# Fitting an antibody to the charged helices of a heavy metal transport protein

How do you grip a small protein whose surface mixes opposite charges with shallow nonpolar patches? The site on this heavy metal transport/detoxification protein, from the Terrabacteria group, is mostly helical, with arginines on one side and glutamates flanking a patch of alanine, valine and isoleucine. An antibody Fv has to cover that patch without stranding the charges around it.

Target sequence: MKTLKITGMSCGHCERRVKNALEEIEGVTVISVSASEDRAEVETSVEDDVLIAAIEEVGYTVTEIN

Starting Fv: VH: EVQLVESGGGLVQPGGSLRLSCAASGFDLSLVRIHWVRQAPGKGLEWVAYIFLIIGRTDYADSVKGRFTISADTSKNTAYLQMNSLRAEDTAVYYCSRVRRGYSESSALAYWGQGTLVTVSS VL: DIQMTQSPSSLSASVGDRVTITCRASQAIDDELAWYQQKPGKAPKLLIYAADKLESGVPSRFSGSGSGTDFTLTISSLQPEDFATYYCQSYDLSLTFGQGTKVEIK

The predicted pose of the binder on its target:
Amino acid sequence: MKTLKITGMSCGHCERRVKNALEEIEGVTVISVSASEDRAEVETSVEDDVLIAAIEEVGYTVTEIN
Amino acid sequence: EVQLVESGGGLVQPGGSLRLSCAASGFDLSLVRIHWVRQAPGKGLEWVAYIFLIIGRTDYADSVKGRFTISADTSKNTAYLQMNSLRAEDTAVYYCSRVRRGYSESSALAYWGQGTLVTVSS
Amino acid sequence: DIQMTQSPSSLSASVGDRVTITCRASQAIDDELAWYQQKPGKAPKLLIYAADKLESGVPSRFSGSGSGTDFTLTISSLQPEDFATYYCQSYDLSLTFGQGTKVEIK
């Protein structure tokens, strides 16, 4: 499981947009997305730079992946 | 400055093939979705395909599936639309387009090239 | 796929008129709806994104509203340069354009 810290999720639709962006990547299962906690949790072996690119393409910033 | 320049349009016979290019500058094409949108003479806009290279995702309109292939070359920062088995109804101006500013909350198409005309005619 | 239906297909109006164009999605798309203006011989120009947000450099007489399935583009006081065809577009799960609305100035 990876935890992504994501900033810029300020709207009511941001969680769905982040979830959809991550789910488009083969091999990624979204566990949770929380705008109020600035994070997403995923189950994946996909490289971090792919996860980052997907999130940043839809307008948010990944600051950390644990 | 973001720029998109289409090329490769021309006259082709039905059943023929053509490859369009979309040369991008001012951004890394691999990090955003690049779209092809076409417009038949006197008609509306029709989405054709997109590529999101870094995640390895492509998608196509039903009208072109199996005939068109979208690809990209990161070393040239250029996307391609390979069009095979062309039909008269594929006659259109083909635009390449990029989503709004890349880092916005929107995937609306804010950047457009000038278009390249493809004419499929006997 | 999502179908986008615009109404009307065309309209004629006078300078200064308030013009309203509607767009209906076949299923809910939240606020992931854009409006474009296209003049003859030119590429489309983005006017409105996220249903109601005005793109930079677009005159304030343009506005968008709606969510879910029903969306509206309004021109509060039509100008001669607003002669164009207008398209709505879904950009959620698929990219689908409406069929267009041609606005003619009387």

Numbering runs sequentially along each chain, not by an antibody scheme. All structures and outcomes here are computed, and none has been tested experimentally. Each design is compared with the baseline, the best design up to that point.

## 1. Heavy-chain G102S

G102, in CDR-H3, has no steady contact with the target. With serine there, predicted affinity is essentially unchanged. The serine just grazes target G59, and light-chain E32 gains packing against target R17. A small polar side chain seems to fit without adding much, and the baseline stays.

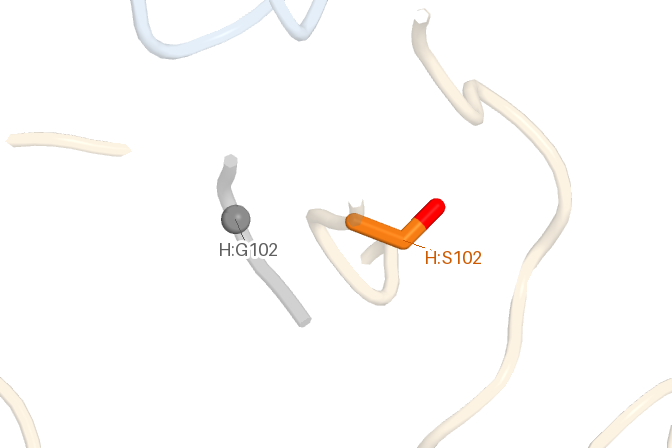
Heavy-chain G102S, with the old binder laid onto the new pose; close-ups show the old side chain in gray, the new one in orange and target residues in blue, though none is near enough to draw here. Throughout, dashed lines are the polar contacts of just the one model drawn; the text follows the consensus of the predictions, so the two can differ.

## 2. Heavy-chain R33V/Y103N

R33, in CDR-H1, forms salt bridges with target E24 and E57, plus a backbone hydrogen bond to E57. Y103, in CDR-H3, only brushes target G59.

The result is a large predicted loss, with no reliable placement of the antibody. Valine cannot pair with either glutamate, which makes it the likelier culprit, but the two changes are not separated.

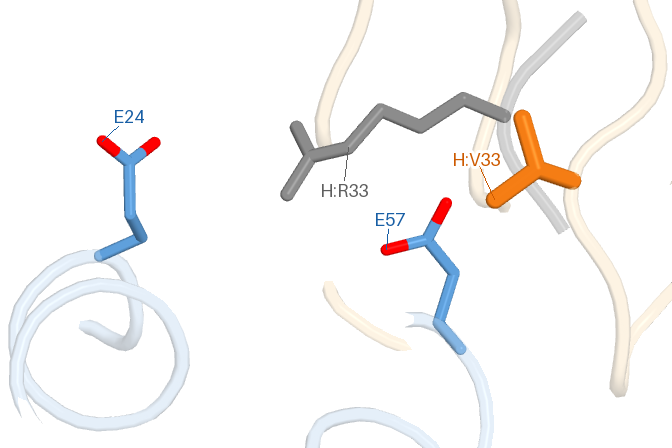
Heavy-chain R33V with target E24 and E57.

## 3. Heavy-chain L31K

L31 sits in CDR-H1, lightly touching target A53 and E57. Lysine is predicted to impair binding severely, and the complex has no trustworthy pose. Such faint original contacts do not explain so large an effect. The leucine stays.

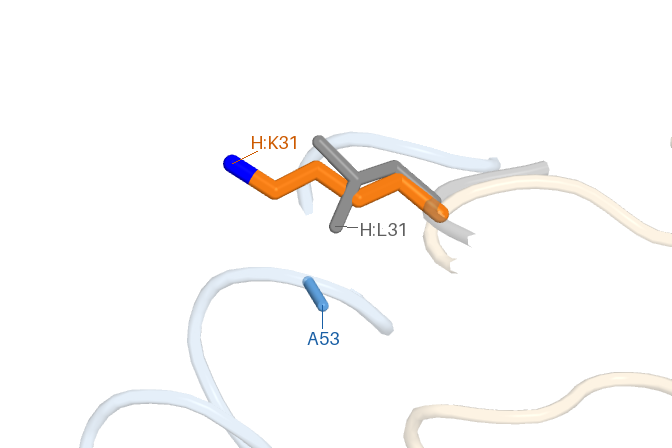
Heavy-chain L31K with target A53.

## 4. Heavy-chain F52L

The ring of F52, in CDR-H2, rests on target A54 and E57. With leucine, predicted affinity falls sharply and the binding mode becomes uncertain. Leucine is also hydrophobic, so the broad, flat shape of phenylalanine probably matters for covering this shallow stretch of helix.

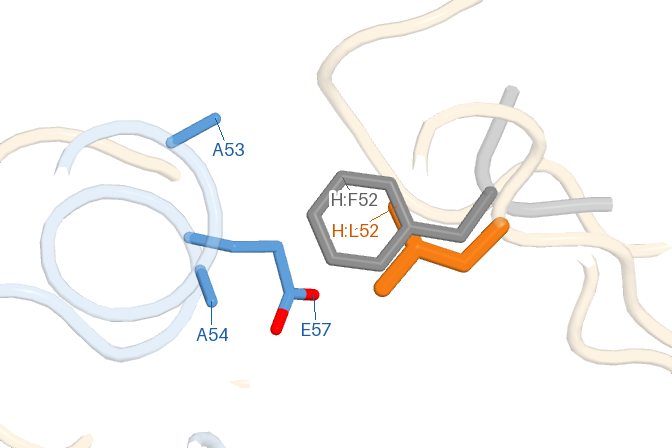
Heavy-chain F52L with target A53, A54 and E57.

## 5. Heavy-chain F52Y with light-chain D31G

This design adds a hydroxyl to the ring lying on target A54 and E57. It also removes the CDR-L1 aspartate that forms a salt bridge with target R17.

The pair is computed to be strongly unfavorable, again without a dependable pose. The hydroxyl may be hard to bury, the lost charge may be costly, or both.

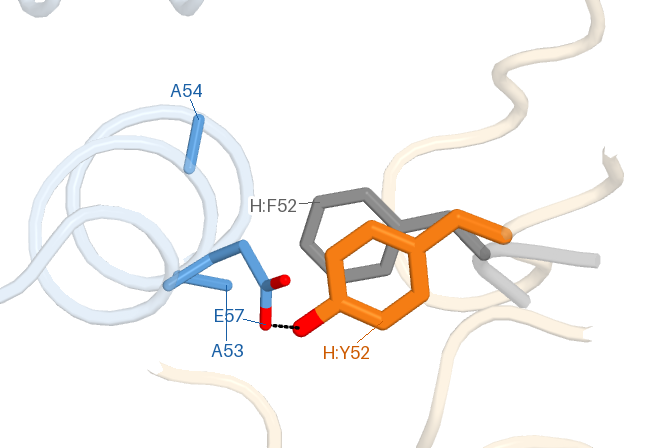
Heavy-chain F52Y with target A53, A54 and E57.

## 6. Heavy-chain V99I

V99, at the start of CDR-H3, makes glancing contact with target E57. Isoleucine leaves the modelled interaction about as strong as before. It does pack against E57, while heavy-chain R57 loses its salt bridge with target E24. These shifts may offset each other, or neither may matter much. The change is not kept.

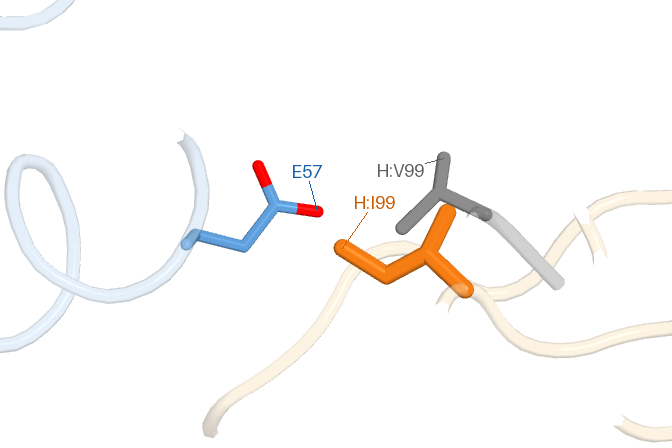
Heavy-chain V99I with target E57.

## 7. Heavy-chain Y103L

Here the tyrosine skimming target G59 is replaced on its own, and there is no clear predicted gain or loss. Leucine lightly touches target V58 and G59, and heavy-chain I54 picks up packing on target V50. The aromatic ring appears dispensable in this background, but the baseline keeps it.

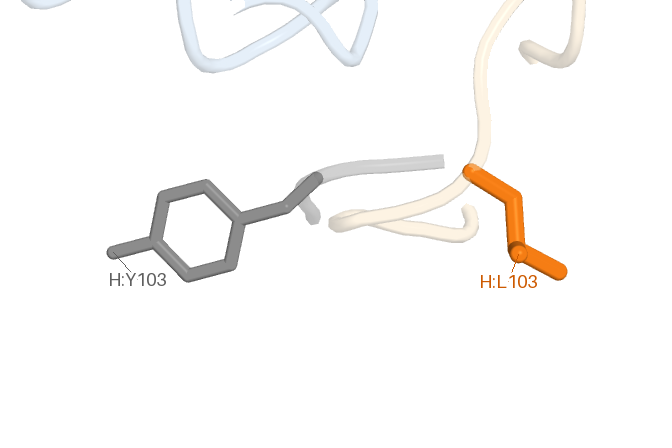
Heavy-chain Y103L, with the old binder laid onto the new pose and no target residue near enough to draw.

## 8. Heavy-chain Y50L/G102A

Y50, in CDR-H2, is in marginal contact with target E24, and G102 has no steady partner. The modelled interaction gets much weaker, and no convincing pose emerges.

Serine was tolerated at 102, so suspicion leans toward Y50L, which removes a ring and a possible hydrogen-bond donor beside the glutamate. Neither change is tested alone, however.

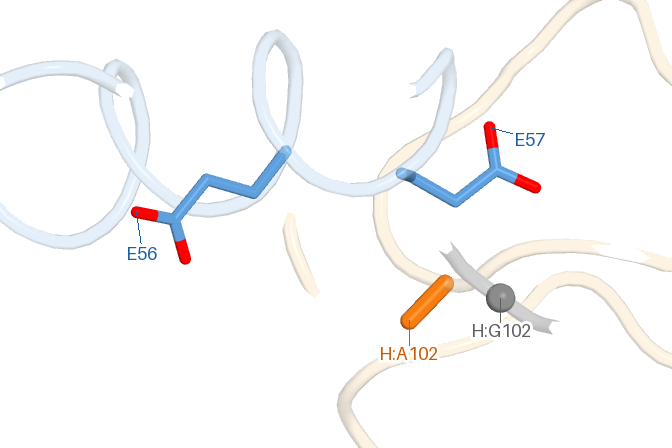
Heavy-chain G102A, with the variant laid onto the earlier design's pose, near target E56 and E57.

## 9. Heavy-chain L53S/V99A

L53, in CDR-H2, makes no lasting target contact, and V99 grazes target E57. Predicted affinity holds about level. Neither new residue engages the target, and heavy-chain V32 stops packing on E57. With both a larger and a smaller side chain tolerated, position 99 seems to contribute little. The starting design remains the baseline.

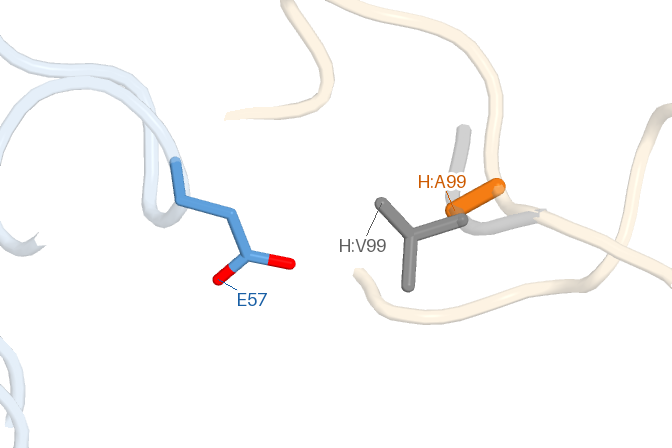
Heavy-chain V99A with target E57.

## 10. Heavy-chain R57K/L109K

R57, in CDR-H2, packs against target E24 and forms a salt bridge with it. L109, in CDR-H3, has no steady contact.

Together the changes give a large predicted gain and become the new baseline. K57 still packs on E24 but without the salt bridge, and K109 has no steady partner either. Heavy-chain I54 gains packing on target V50, while heavy-chain V32 loses its packing on target E57.

These contacts do not account for the gain. K109 might alter the loop's shape or add long-range attraction to the acidic surface, but neither lysine can be credited alone.

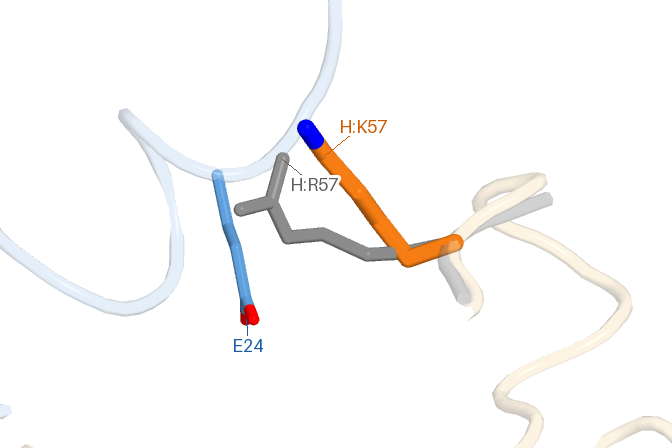
Heavy-chain R57K with target E24.

## 11. Heavy-chain I55W

I55, in CDR-H2, packs against target E24, I25 and V50. Tryptophan is predicted to impair binding substantially and is dropped.

It touches the same residues, but its neighbors rearrange. On the heavy chain, Y50 loses a hydrogen bond to target E24, I54 loses packing on target V50, and F52 shifts from target A54 to A53. Heavy-chain R33 and R101 gain packing on target E57 and V58, respectively. The bulky indole probably disturbs the fit of the whole loop by more than those gains repay.

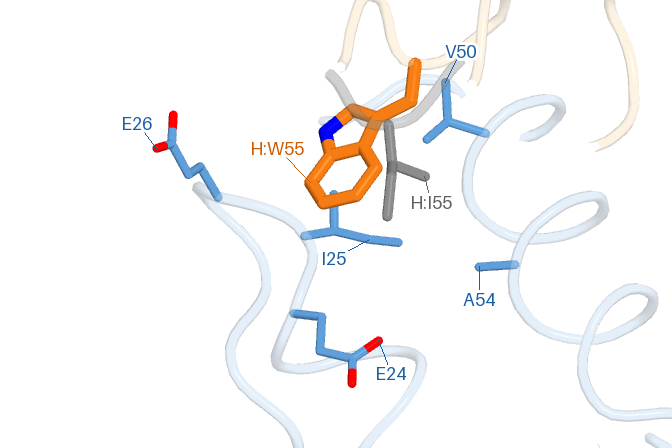
Heavy-chain I55W with target E24, I25, E26, V50 and A54.

## 12. Heavy-chain K57Y

The baseline's K57 lies against target E24. With tyrosine, predicted affinity falls, so the lysine stays.

The ring also packs on E24. Heavy-chain R33 gains packing on target E57 and light-chain E32 on target R17, but light-chain D30 loses its salt bridge with target R16. Positive charge near E24 may help even without a direct salt bridge.

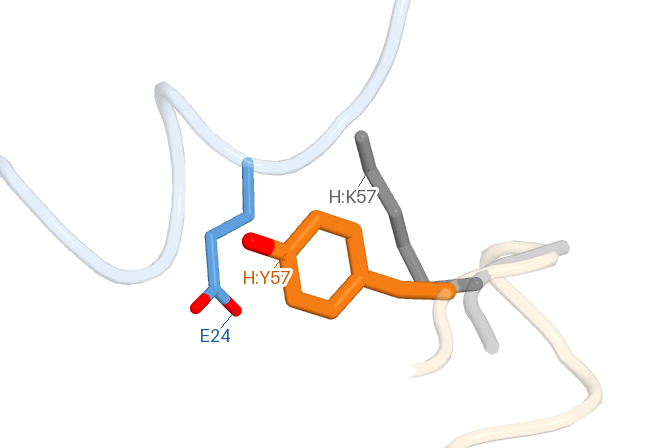
Heavy-chain K57Y with target E24.

## 13. Heavy-chain L31K

The change from design 3 returns, now on top of R57K/L109K, where L31 only brushes target A53. This time it is predicted to improve binding, and it joins the baseline.

K31 lightly touches target D49 and A53. Heavy-chain F52 adds packing on A53, and heavy-chain R101 on target V58. Attraction to D49 is plausible, though no salt bridge appears and charge alone cannot explain the earlier loss. The lysine's value seems to depend on the background, perhaps through how the loops are seated.

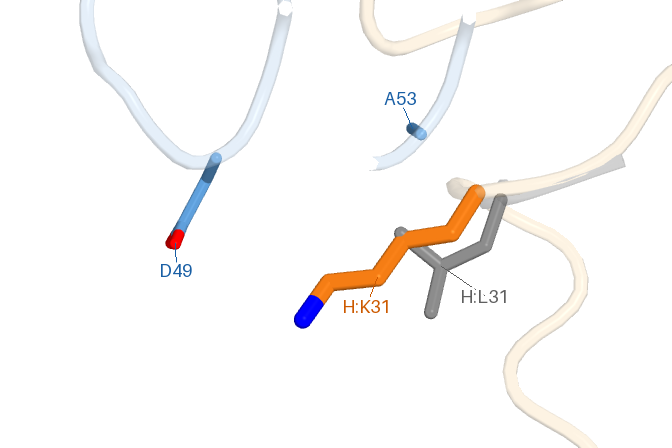
Heavy-chain L31K with target D49 and A53.

## 14. Heavy-chain S107Q with light-chain E32G

S107, in CDR-H3, has no steady target contact, while E32, in CDR-L1, forms a salt bridge with target R17. The combination is computed to be unfavorable and is not kept.

Q107 reaches far enough to pack on target G59, but G32 only skims R17. Losing the charge pair probably outweighs the new packing, although the glutamine could also carry a cost.

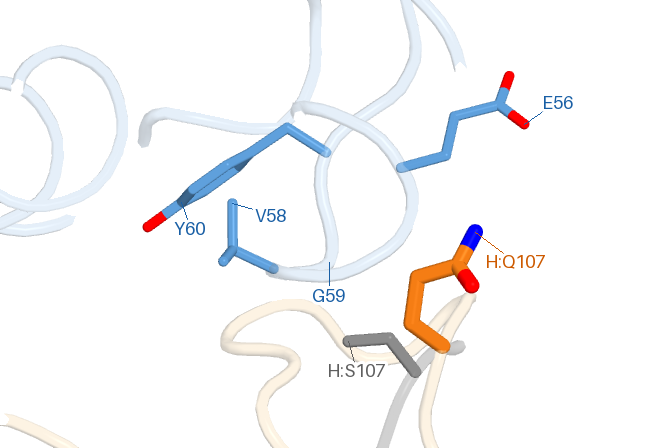
Heavy-chain S107Q with target E56, V58, G59 and Y60.

## 15. Heavy-chain R33H/Y103Q

In this baseline, R33 forms a salt bridge with target E24, packs on target E57 and makes a backbone hydrogen bond to it. Y103 now packs on target R17.

The modelled interaction gets weaker. H33 keeps the packing and backbone bond and hydrogen-bonds to E24 and E57, but forms no salt bridge. Q103 still packs on R17. Heavy-chain V32 regains packing on E57, while heavy-chain F52 and I54 lose theirs on target A53 and D49, respectively. A mostly neutral histidine may be a poor substitute for arginine here, though Y103Q could share the blame.

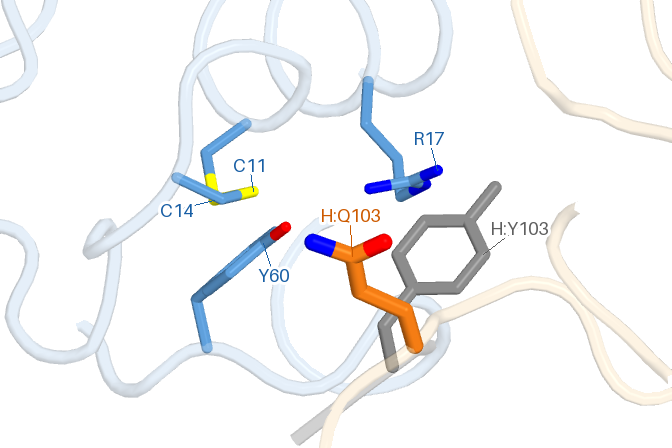
Heavy-chain Y103Q with target C11, C14, R17 and Y60.

## What the predictions favor

The best design overall is design 13, carrying heavy-chain L31K/R57K/L109K. It shows a large predicted gain over the start, with a confidently modelled interface.

Final Fv: VH: EVQLVESGGGLVQPGGSLRLSCAASGFDLSKVRIHWVRQAPGKGLEWVAYIFLIIGKTDYADSVKGRFTISADTSKNTAYLQMNSLRAEDTAVYYCSRVRRGYSESSAKAYWGQGTLVTVSS VL: DIQMTQSPSSLSASVGDRVTITCRASQAIDDELAWYQQKPGKAPKLLIYAADKLESGVPSRFSGSGSGTDFTLTISSLQPEDFATYYCQSYDLSLTFGQGTKVEIK

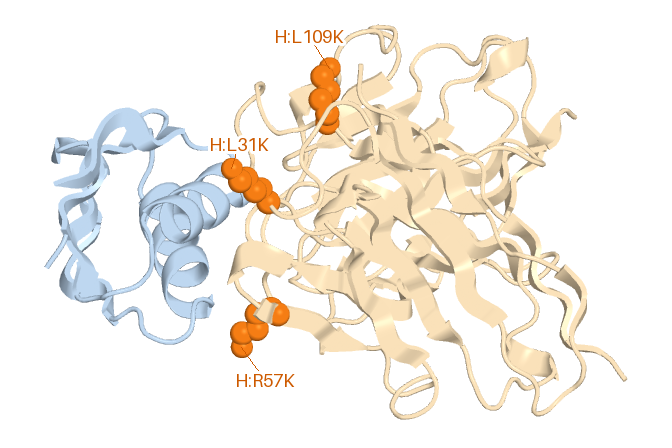
The final complex, with the target in pale blue, the binder in pale orange and side chains that differ from the start as orange spheres.

The predictions favor a nonpolar center with matching charges on either side. Heavy-chain F52 lays a flat ring over target A53, A54 and E57. Beside it, heavy-chain I54 covers target D49, V50 and A53, and heavy-chain I55 fits against target E24 and I25.

The target's acidic side suits positive residues: heavy-chain R33 between target E24 and E57, K57 beside E24 and, only in the R57K/L109K background, K31 near target D49. The basic side suits carboxylates, with light-chain D30 pairing with target R16, and light-chain D31 and E32 with target R17. In CDR-H3, R100 and S104 hydrogen-bond to the backbone of target E56 and G59, respectively, though neither was varied.

On the heavy chain, the predictions argue against leucine at 52, tryptophan at 55 and tyrosine at 57. Replacing heavy-chain R33 or Y50, or light-chain D31 or E32, also looks risky, but that evidence comes only from paired changes. Extra packing is not enough to expect a gain, especially when it comes at the price of a charge pair or the fit of CDR-H2.